# Substitutions in a minibinder against a phage tail assembly chaperone

The target was a phage tail assembly chaperone from Lactobacillaceae, possibly a single domain of it.

Target sequence: MKIKVKQLGNKSYQVKLSNRNMRSALETQLSLAKFDDMDEDTSWIEQNKQVLATLDMMLDFIREILKLTDKENEKLQELEYQETIEITNYIIARMNGMSDEDLKKAQEVDAQKSSARSGDLGTAEPA

Starting binder sequence: MSKEEAIEEYARLMSANRELARRMKEEAEDDDPGSERNWQRIAIVILRILHAMIKFLIELRLSQ

Folding the sequences together gives this model.
């Protein structure tokens, strides 16, 4: 499977749906699952440690899946938090069967909702 | 679940994350006391939404 990550440039990356790569995606998902079970009484320091651990897991996932060179990994390290989230999400979506066309349709649906009225579904209320 | 239903749910979660990313940028540029705690809260909610999106994608893949 070939993917392009705009935040890293115009290079096309070959991503195999190997057992190693699928395991790496599942490990990333399991790290994220910890936030579903996080107690409201968890200290601010412990919450921050979990955020940092998950960020590191996502950066490792991206580097491993795309087989980044040291120079490309340095570029990845300089990205913003949200850019890392977007790359992780994009790679996992593609690994799980969404095409670039499917993701474009999702962006179009999202733009349409933003124009008409946001918040029509009761589940878009994080914060 | 159909692929079209999955795209719509993915779009809903994408929209929530995009709005939170916009708020996070505002907090990162703000020097007020508490902006760091607000940034952290938003960062955690983004991770919860990302997890929901990934769970959804895995369910879609396993149902095919």
């Amino acid at each position: 499977m070939k993917i392009k990550v705009k935040q890293l440039g115009n290079k096309s990356y070959q991503v195999k749906l190997s057992n190693r790569n699928m395991r790496s995606a599942l490990e990333t998902q399991l790290s994220l699952a910890k936030f579903d079970d996080m107690d409201e009484d968890t200290s601010w320091i412990e919450q921050n440690k979990q955020v940092l651990a998950t960020l590191d897991m996502m950066l490792d996932f991206i580097r491993e899946i795309l087989k980044l060179t040291d120079k490309e990994n340095e570029k990845l390290q300089e990205l913003e938090y949200q850019e890392t989230i977007e790359i992780t999400n994009y790679i996992i979506a593609r690994m799980n069967g969404m095409s670039d066309e499917d993701l474009k349709k999702a962006q179009e649906v999202d733009a349409q909702k933003s124009s008409a009225r946001s918040g029509d579904l009761g589940t878009a209320e994080p914060a | 679940m159909s692929k079209e239903e999955a795209i719509e749910e993915y779009a809903r979660l994408m929209s929530a994350n995009r709005e939170l990313a916009r708020r996070m940028k505002e907090e990162a540029e703000d020097d007020d006391p508490g902006s760091e705690r607000n940034w952290q809260r938003i960062a955690i909610v983004i991770l919860r939404i990302l997890h929901a999106m990934i769970k959804f994608l895995i369910e879609l893949r396993l149902s095919q």

All structures and binding outcomes here were predicted by computation, and none was measured experimentally.

## Step 1: A11→V + A43→V

The model indicated that A11→V + A43→V weakened the interface. On the binder's first helix, A11 had rested against target A106 and V109; valine kept A106 but traded V109 for D110. On the second helix, V43 reached target V51 but lost the alanine's backbone hydrogen bond to target Y81. A branched side chain may have been awkward at either site, but the pair could not be separated. The starting design remained the parent sequence.

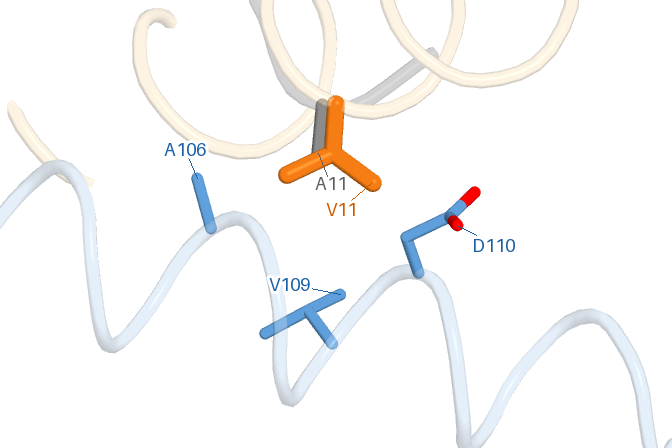
A11→V beside target A106, V109 and D110, with the old side chain gray, the new one orange and target residues blue. Throughout, dashed lines are the polar contacts of just the one model drawn; the description keeps to bonds found in a majority of the models.

## Step 2: L20→A + I44→V

Predicted binding after L20→A + I44→V was on par with that of the parent sequence. Binder position 20 made no lasting contact with the target as either residue. On the second helix, I44 had touched target F35, Q47 and V51, whereas the shorter valine reached only F35, so the other contacts seemed dispensable here. Neither substitution was kept.

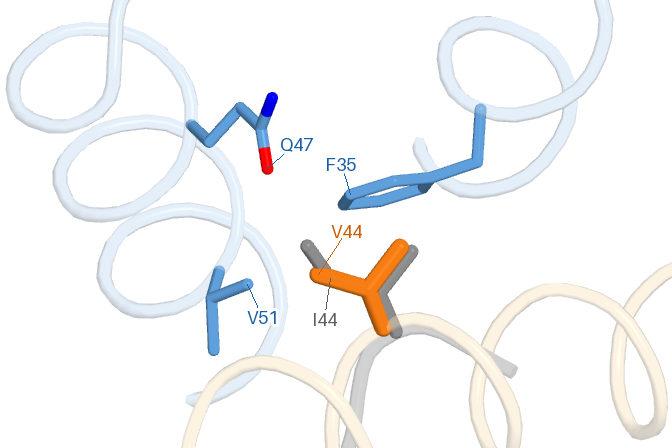
I44→V with target F35, Q47 and V51.

## Step 3: I46→Y + H51→Q

I'd call I46→Y + H51→Q a heavy loss for predicted binding. Binder I46 had lain against target I85; tyrosine added Y81 and Q82, hydrogen-bonding to the latter. Further along the second helix, glutamine gave up the histidine's hydrogen bond to target D36 and its contact with Q29, bonding instead to the backbone of L32 and A33. Binder A43 also lost its bond to Y81. Crowding by the tyrosine or loss of the D36 bond could have been responsible, and the pair was discarded.

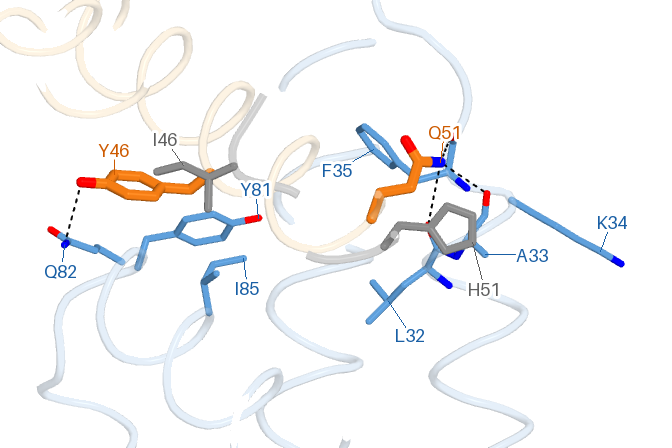
H51→Q + I46→Y among target L32, A33, K34, F35, Y81, Q82 and I85.

## Step 4: L57→S

The next substitution was L57→S, and the computed outcome was essentially no change. Late in the binder's second helix, leucine had touched target I92, A93, N96 and M98. Serine lost I92 but hydrogen-bonded to N96, while binder L60 settled against M98 and binder K55 formed a salt bridge with target D36. These gains may have offset the smaller hydrophobic surface. The parent sequence kept its leucine.

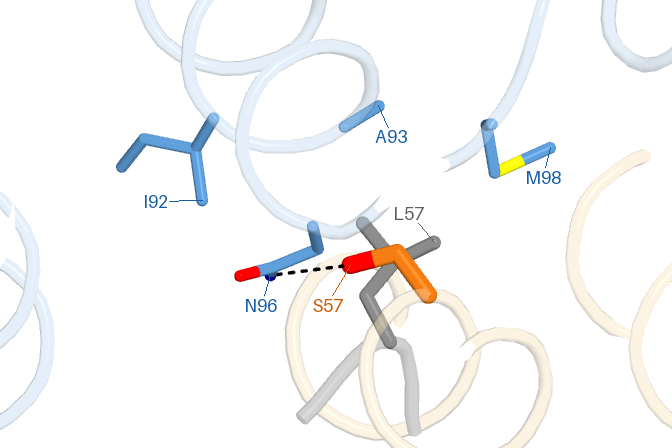
L57→S with target I92, A93, N96 and M98.

## Step 5: Y10→F + R37→N

With Y10→F + R37→N in place, the target was predicted to be engaged less well than by the parent sequence. On the binder's first helix, Y10 had hydrogen-bonded to target N89 and nestled against N89, A93, M98 and L103. Phenylalanine, lacking the hydroxyl, held only M98 and L103. Binder position 37 touched target W44 as either residue, and the bond from binder A43 to target Y81 disappeared. I would suspect the missing hydroxyl, though this step did not isolate it. Both substitutions were dropped.

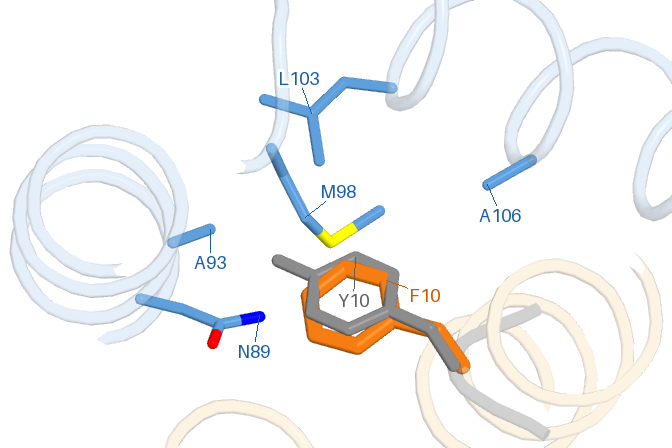
Y10→F with target N89, A93, M98, L103 and A106.

## Step 6: A11→N

With A11→N in place, the binder appeared in the model to underperform the parent sequence. Asparagine still touched target A106 but lost V109, and binder I7 and M14 slipped off target K105 and Q107, respectively. New salt bridges, from binder R18 to target E86 and binder K25 to target E80, did not make up the difference. The larger amide probably kept the first helix from seating closely, and alanine stayed.

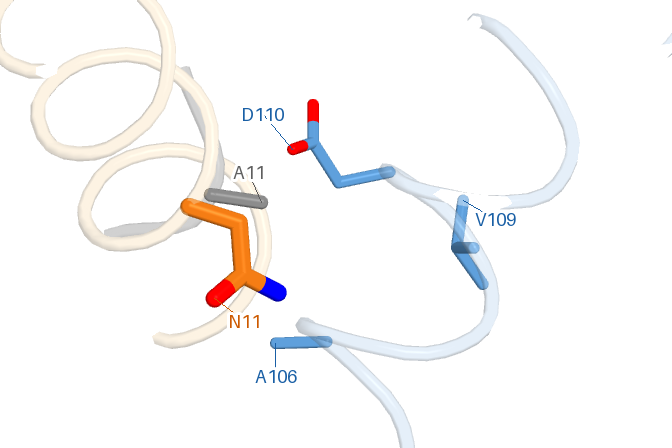
A11→N beside target A106, V109 and D110.

## Step 7: S15→A + Q40→L

According to the model, S15→A + Q40→L strengthened the interface. On the binder's first helix, alanine surrendered the serine's hydrogen bond to target D110 and only grazed that residue. Early in the second helix, Q40 had touched and hydrogen-bonded to target W44; leucine lost the bond but spread across W44, Q47, N48 and V51. The K55 salt bridge to target D36 also appeared. A nonpolar side chain filling the space by the tryptophan and valine was a plausible source of the gain, though S15→A may have contributed. This design became the parent sequence.

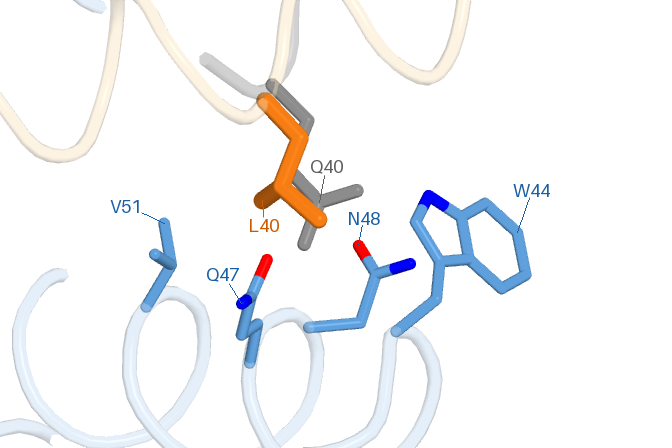
Q40→L against target W44, Q47, N48 and V51.

## Step 8: A43→G

After A43→G, computed binding was worse than that of the parent sequence. Glycine preserved the binder's backbone hydrogen bond to target Y81 but had no methyl group to lay against the ring, and binder K55 parted from target D36. The bond alone was apparently insufficient, and glycine may also have loosened the helix. Alanine was retained.

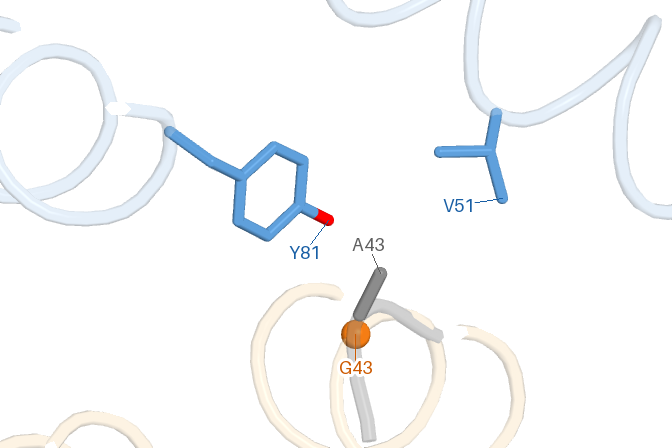
A43→G beside target V51 and Y81.

## Step 9: K25→R

I'd judge K25→R neutral for predicted binding. On the binder's first helix, lysine had only brushed target E80, whereas arginine formed a salt bridge with it. Meanwhile the bridge from binder K55 to target D36 was lost. Surface ion pairs compete with water and often yield little, which may explain the even result. The parent sequence was unchanged.

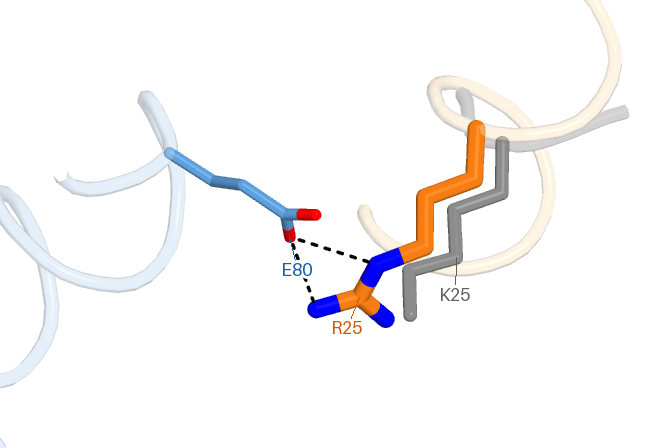
K25→R with target E80.

## Step 10: N17→F

The binder next received N17→F, and predicted binding stayed about level. This first-helix asparagine had scarcely reached target Q82 and I85, while phenylalanine lay against I85 and E86. Contacts shifted elsewhere too: binder A43 left target Y81 altogether, and binder W39 and A43 replaced I44 against target V51. The ring seemed to redistribute the packing without improving it, and it was not carried forward.

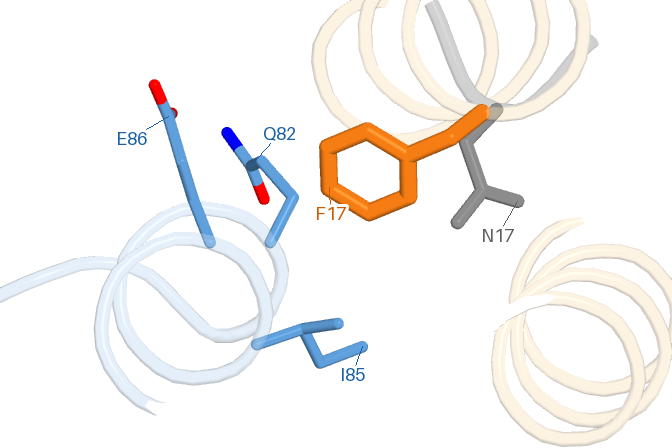
N17→F with target Q82, I85 and E86.

## Step 11: A11→S + I54→V

With A11→S + I54→V in place, the modelled binder engaged the target about as well as the parent sequence did. Serine kept the alanine's contacts with target A106 and V109 and added backbone-directed hydrogen bonds at A106 and D110. On the second helix, valine touched target Q29 and I92 just as isoleucine had. Set beside A11→N, this suggested that size mattered more than polarity at binder position 11. Neither substitution was adopted.

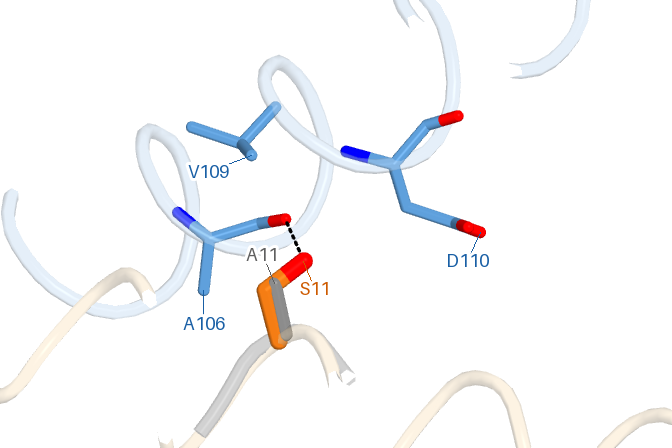
A11→S beside target A106, V109 and D110.

## Step 12: L40→A

Carrying L40→A, the binder was predicted to fall short of the parent sequence. Alanine lost target N48 and barely reached W44, Q47 and V51. The disturbance ran along the second helix, where binder A43 lost its bond to target Y81 and binder L47 lost target M58 and Y81. Because S15→A was still present, this step showed that the leucine side chain itself mattered in the model, probably by filling this patch and steadying the helix. Leucine stayed.

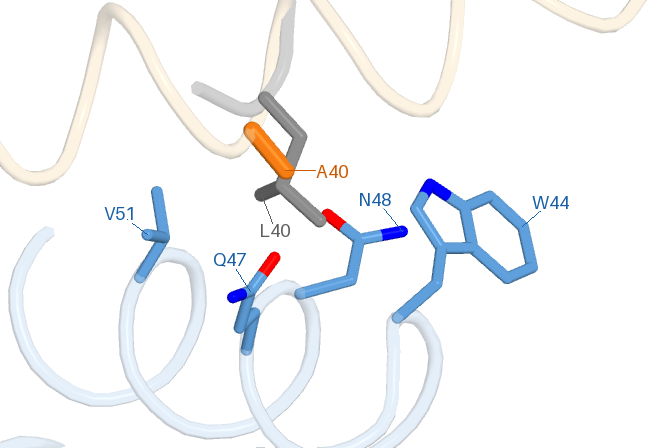
L40→A with target W44, Q47, N48 and V51.

## Step 13: Y10→N

The model suggested that Y10→N weakened the interface. Asparagine still hydrogen-bonded to target N89 but lost the ring's contacts with A93, M98 and L103. The first helix rearranged around it, with binder I7 moving from target K105 to M98 and binder A11 leaving target V109. Phenylalanine had earlier kept part of the packing without the bond, so together the results hinted that tyrosine suited this site by supplying both. The substitution was set aside.

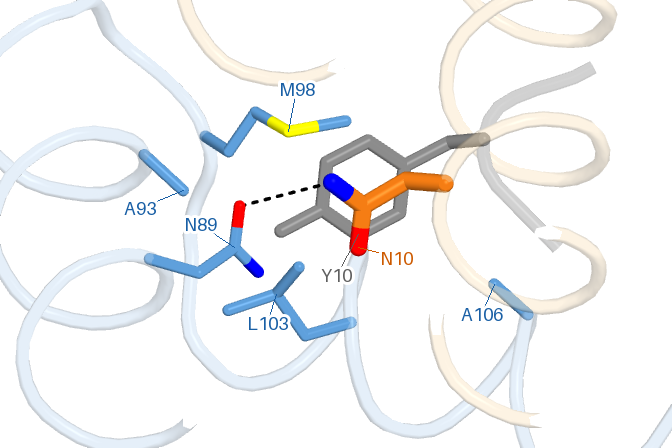
Y10→N with target N89, A93, M98, L103 and A106.

## Step 14: L60→F

Binding after L60→F was predicted to be better than that of the parent sequence. Near the end of the binder's second helix, leucine had made no persistent target contact, but phenylalanine reached M98, in a target loop. Binder K3 and Y10 also gained packing against target D102 and N89, respectively. Aromatic rings pair well with methionine, and this one likely extended the hydrophobic cluster that binder L57 already formed with M98. This design became the parent sequence.

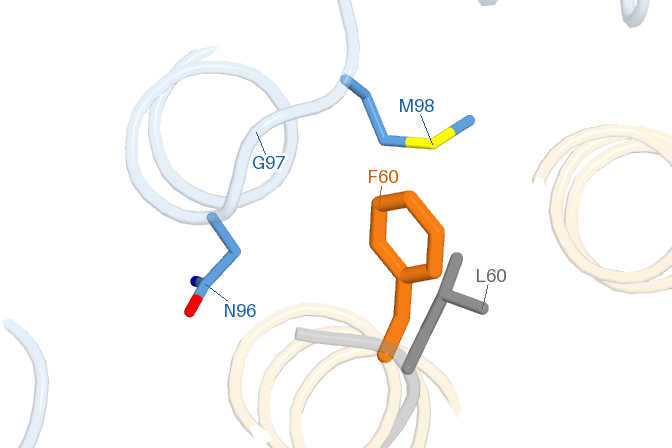
L60→F beside target N96, G97 and M98.

## Step 15: H51→N

I'd rate H51→N as neutral for computed binding. Asparagine preserved the binder's hydrogen bond to target D36 and its contacts with L32 and A33, and it hydrogen-bonded to Q29, which histidine had simply touched. The ring thus seemed unnecessary when a compact polar group could reach D36. Glutamine had missed that bond, although I46→Y clouded the comparison. The parent sequence kept histidine.

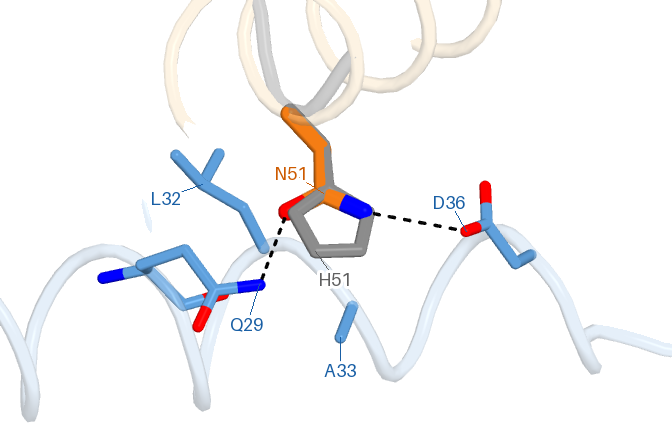
H51→N with target Q29, L32, A33 and D36.

## Step 16: I58→V

The substitution I58→V followed, with no appreciable change in predicted binding. In the parent sequence, this second-helix isoleucine only skimmed target L26, Q29 and N96, and valine skimmed Q29 and N96. At the rim of the interface there was probably little to lose by trimming a methyl group. It was not carried forward.

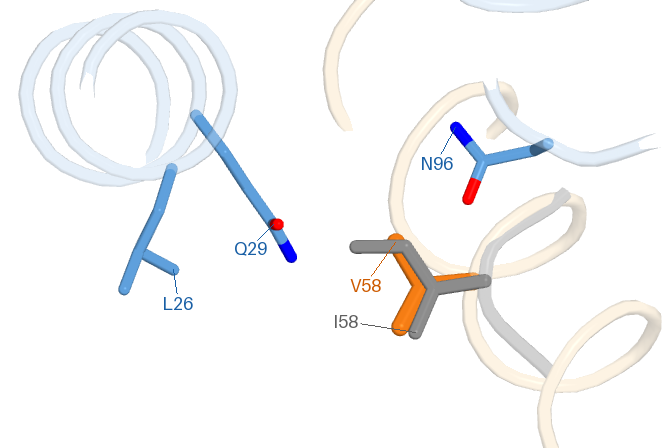
I58→V near target L26, Q29 and N96.

## Step 17: A11→N + A43→K

With A11→N + A43→K in place, predicted engagement of the target was far poorer than with the parent sequence. Asparagine again lost target V109. Lysine kept the binder's backbone bond and packing with target Y81 and added V51, but binder W39 lost Y81, and binder K3 and I7 lost packing on target D102 and K105. A11→N alone had cost less, albeit in an earlier parent sequence, so a long, charged side chain in this largely nonpolar spot probably added to the damage. The pair was discarded.

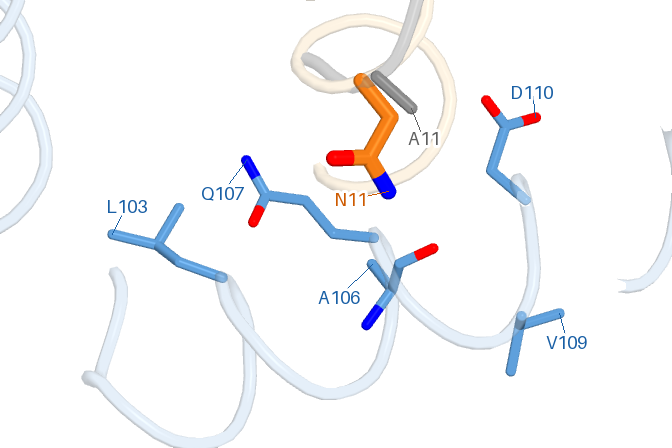
A11→N with target L103, A106, Q107, V109 and D110.

## The final design

The best design came from step 14 and carried S15→A + Q40→L + L60→F. Its modelled interface was confident, and its predicted binding was far better than that of the starting design.

Final binder sequence: MSKEEAIEEYARLMAANRELARRMKEEAEDDDPGSERNWLRIAIVILRILHAMIKFLIEFRLSQ

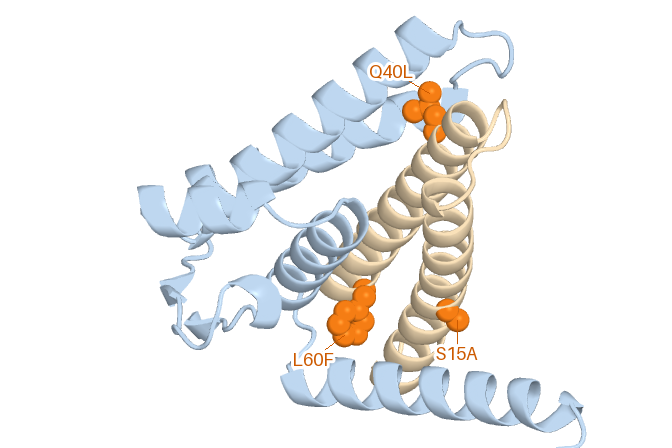
The whole final complex, with the target pale blue, the binder pale orange and side chains that differ from the start as orange spheres.

## What the predictions favored

The predictions favored hydrophobic packing at both ends of the binder's second helix: leucine at position 40 against target W44 and V51, and phenylalanine at 60 against target M98. Between them, binder L47 and L50 lay on the nonpolar surface formed by target L32, F35, V51, M58, Y81 and I85, though neither was varied. Binder position 43 did best as alanine against target Y81, and position 51 accepted histidine or asparagine, both bonding to target D36.

On the first helix, the model preferred tyrosine at position 10, offering a hydrogen bond to target N89 and a ring for A93 and L103. Position 11 called for a small residue, alanine or perhaps serine, against target A106 and V109. Smaller side chains were tolerated at binder positions 20, 44, 54, 57 and 58, without predicted benefit.

The predictions argued against asparagine at binder position 10 or 11, glycine at 43 and alanine at 40. Valine at 11, valine or lysine at 43, phenylalanine at 10, and I46→Y + H51→Q were also suspect, but were seen only in paired substitutions. An extra salt bridge or hydrogen bond was no reliable guide to better predicted binding, particularly when existing packing was lost along the way.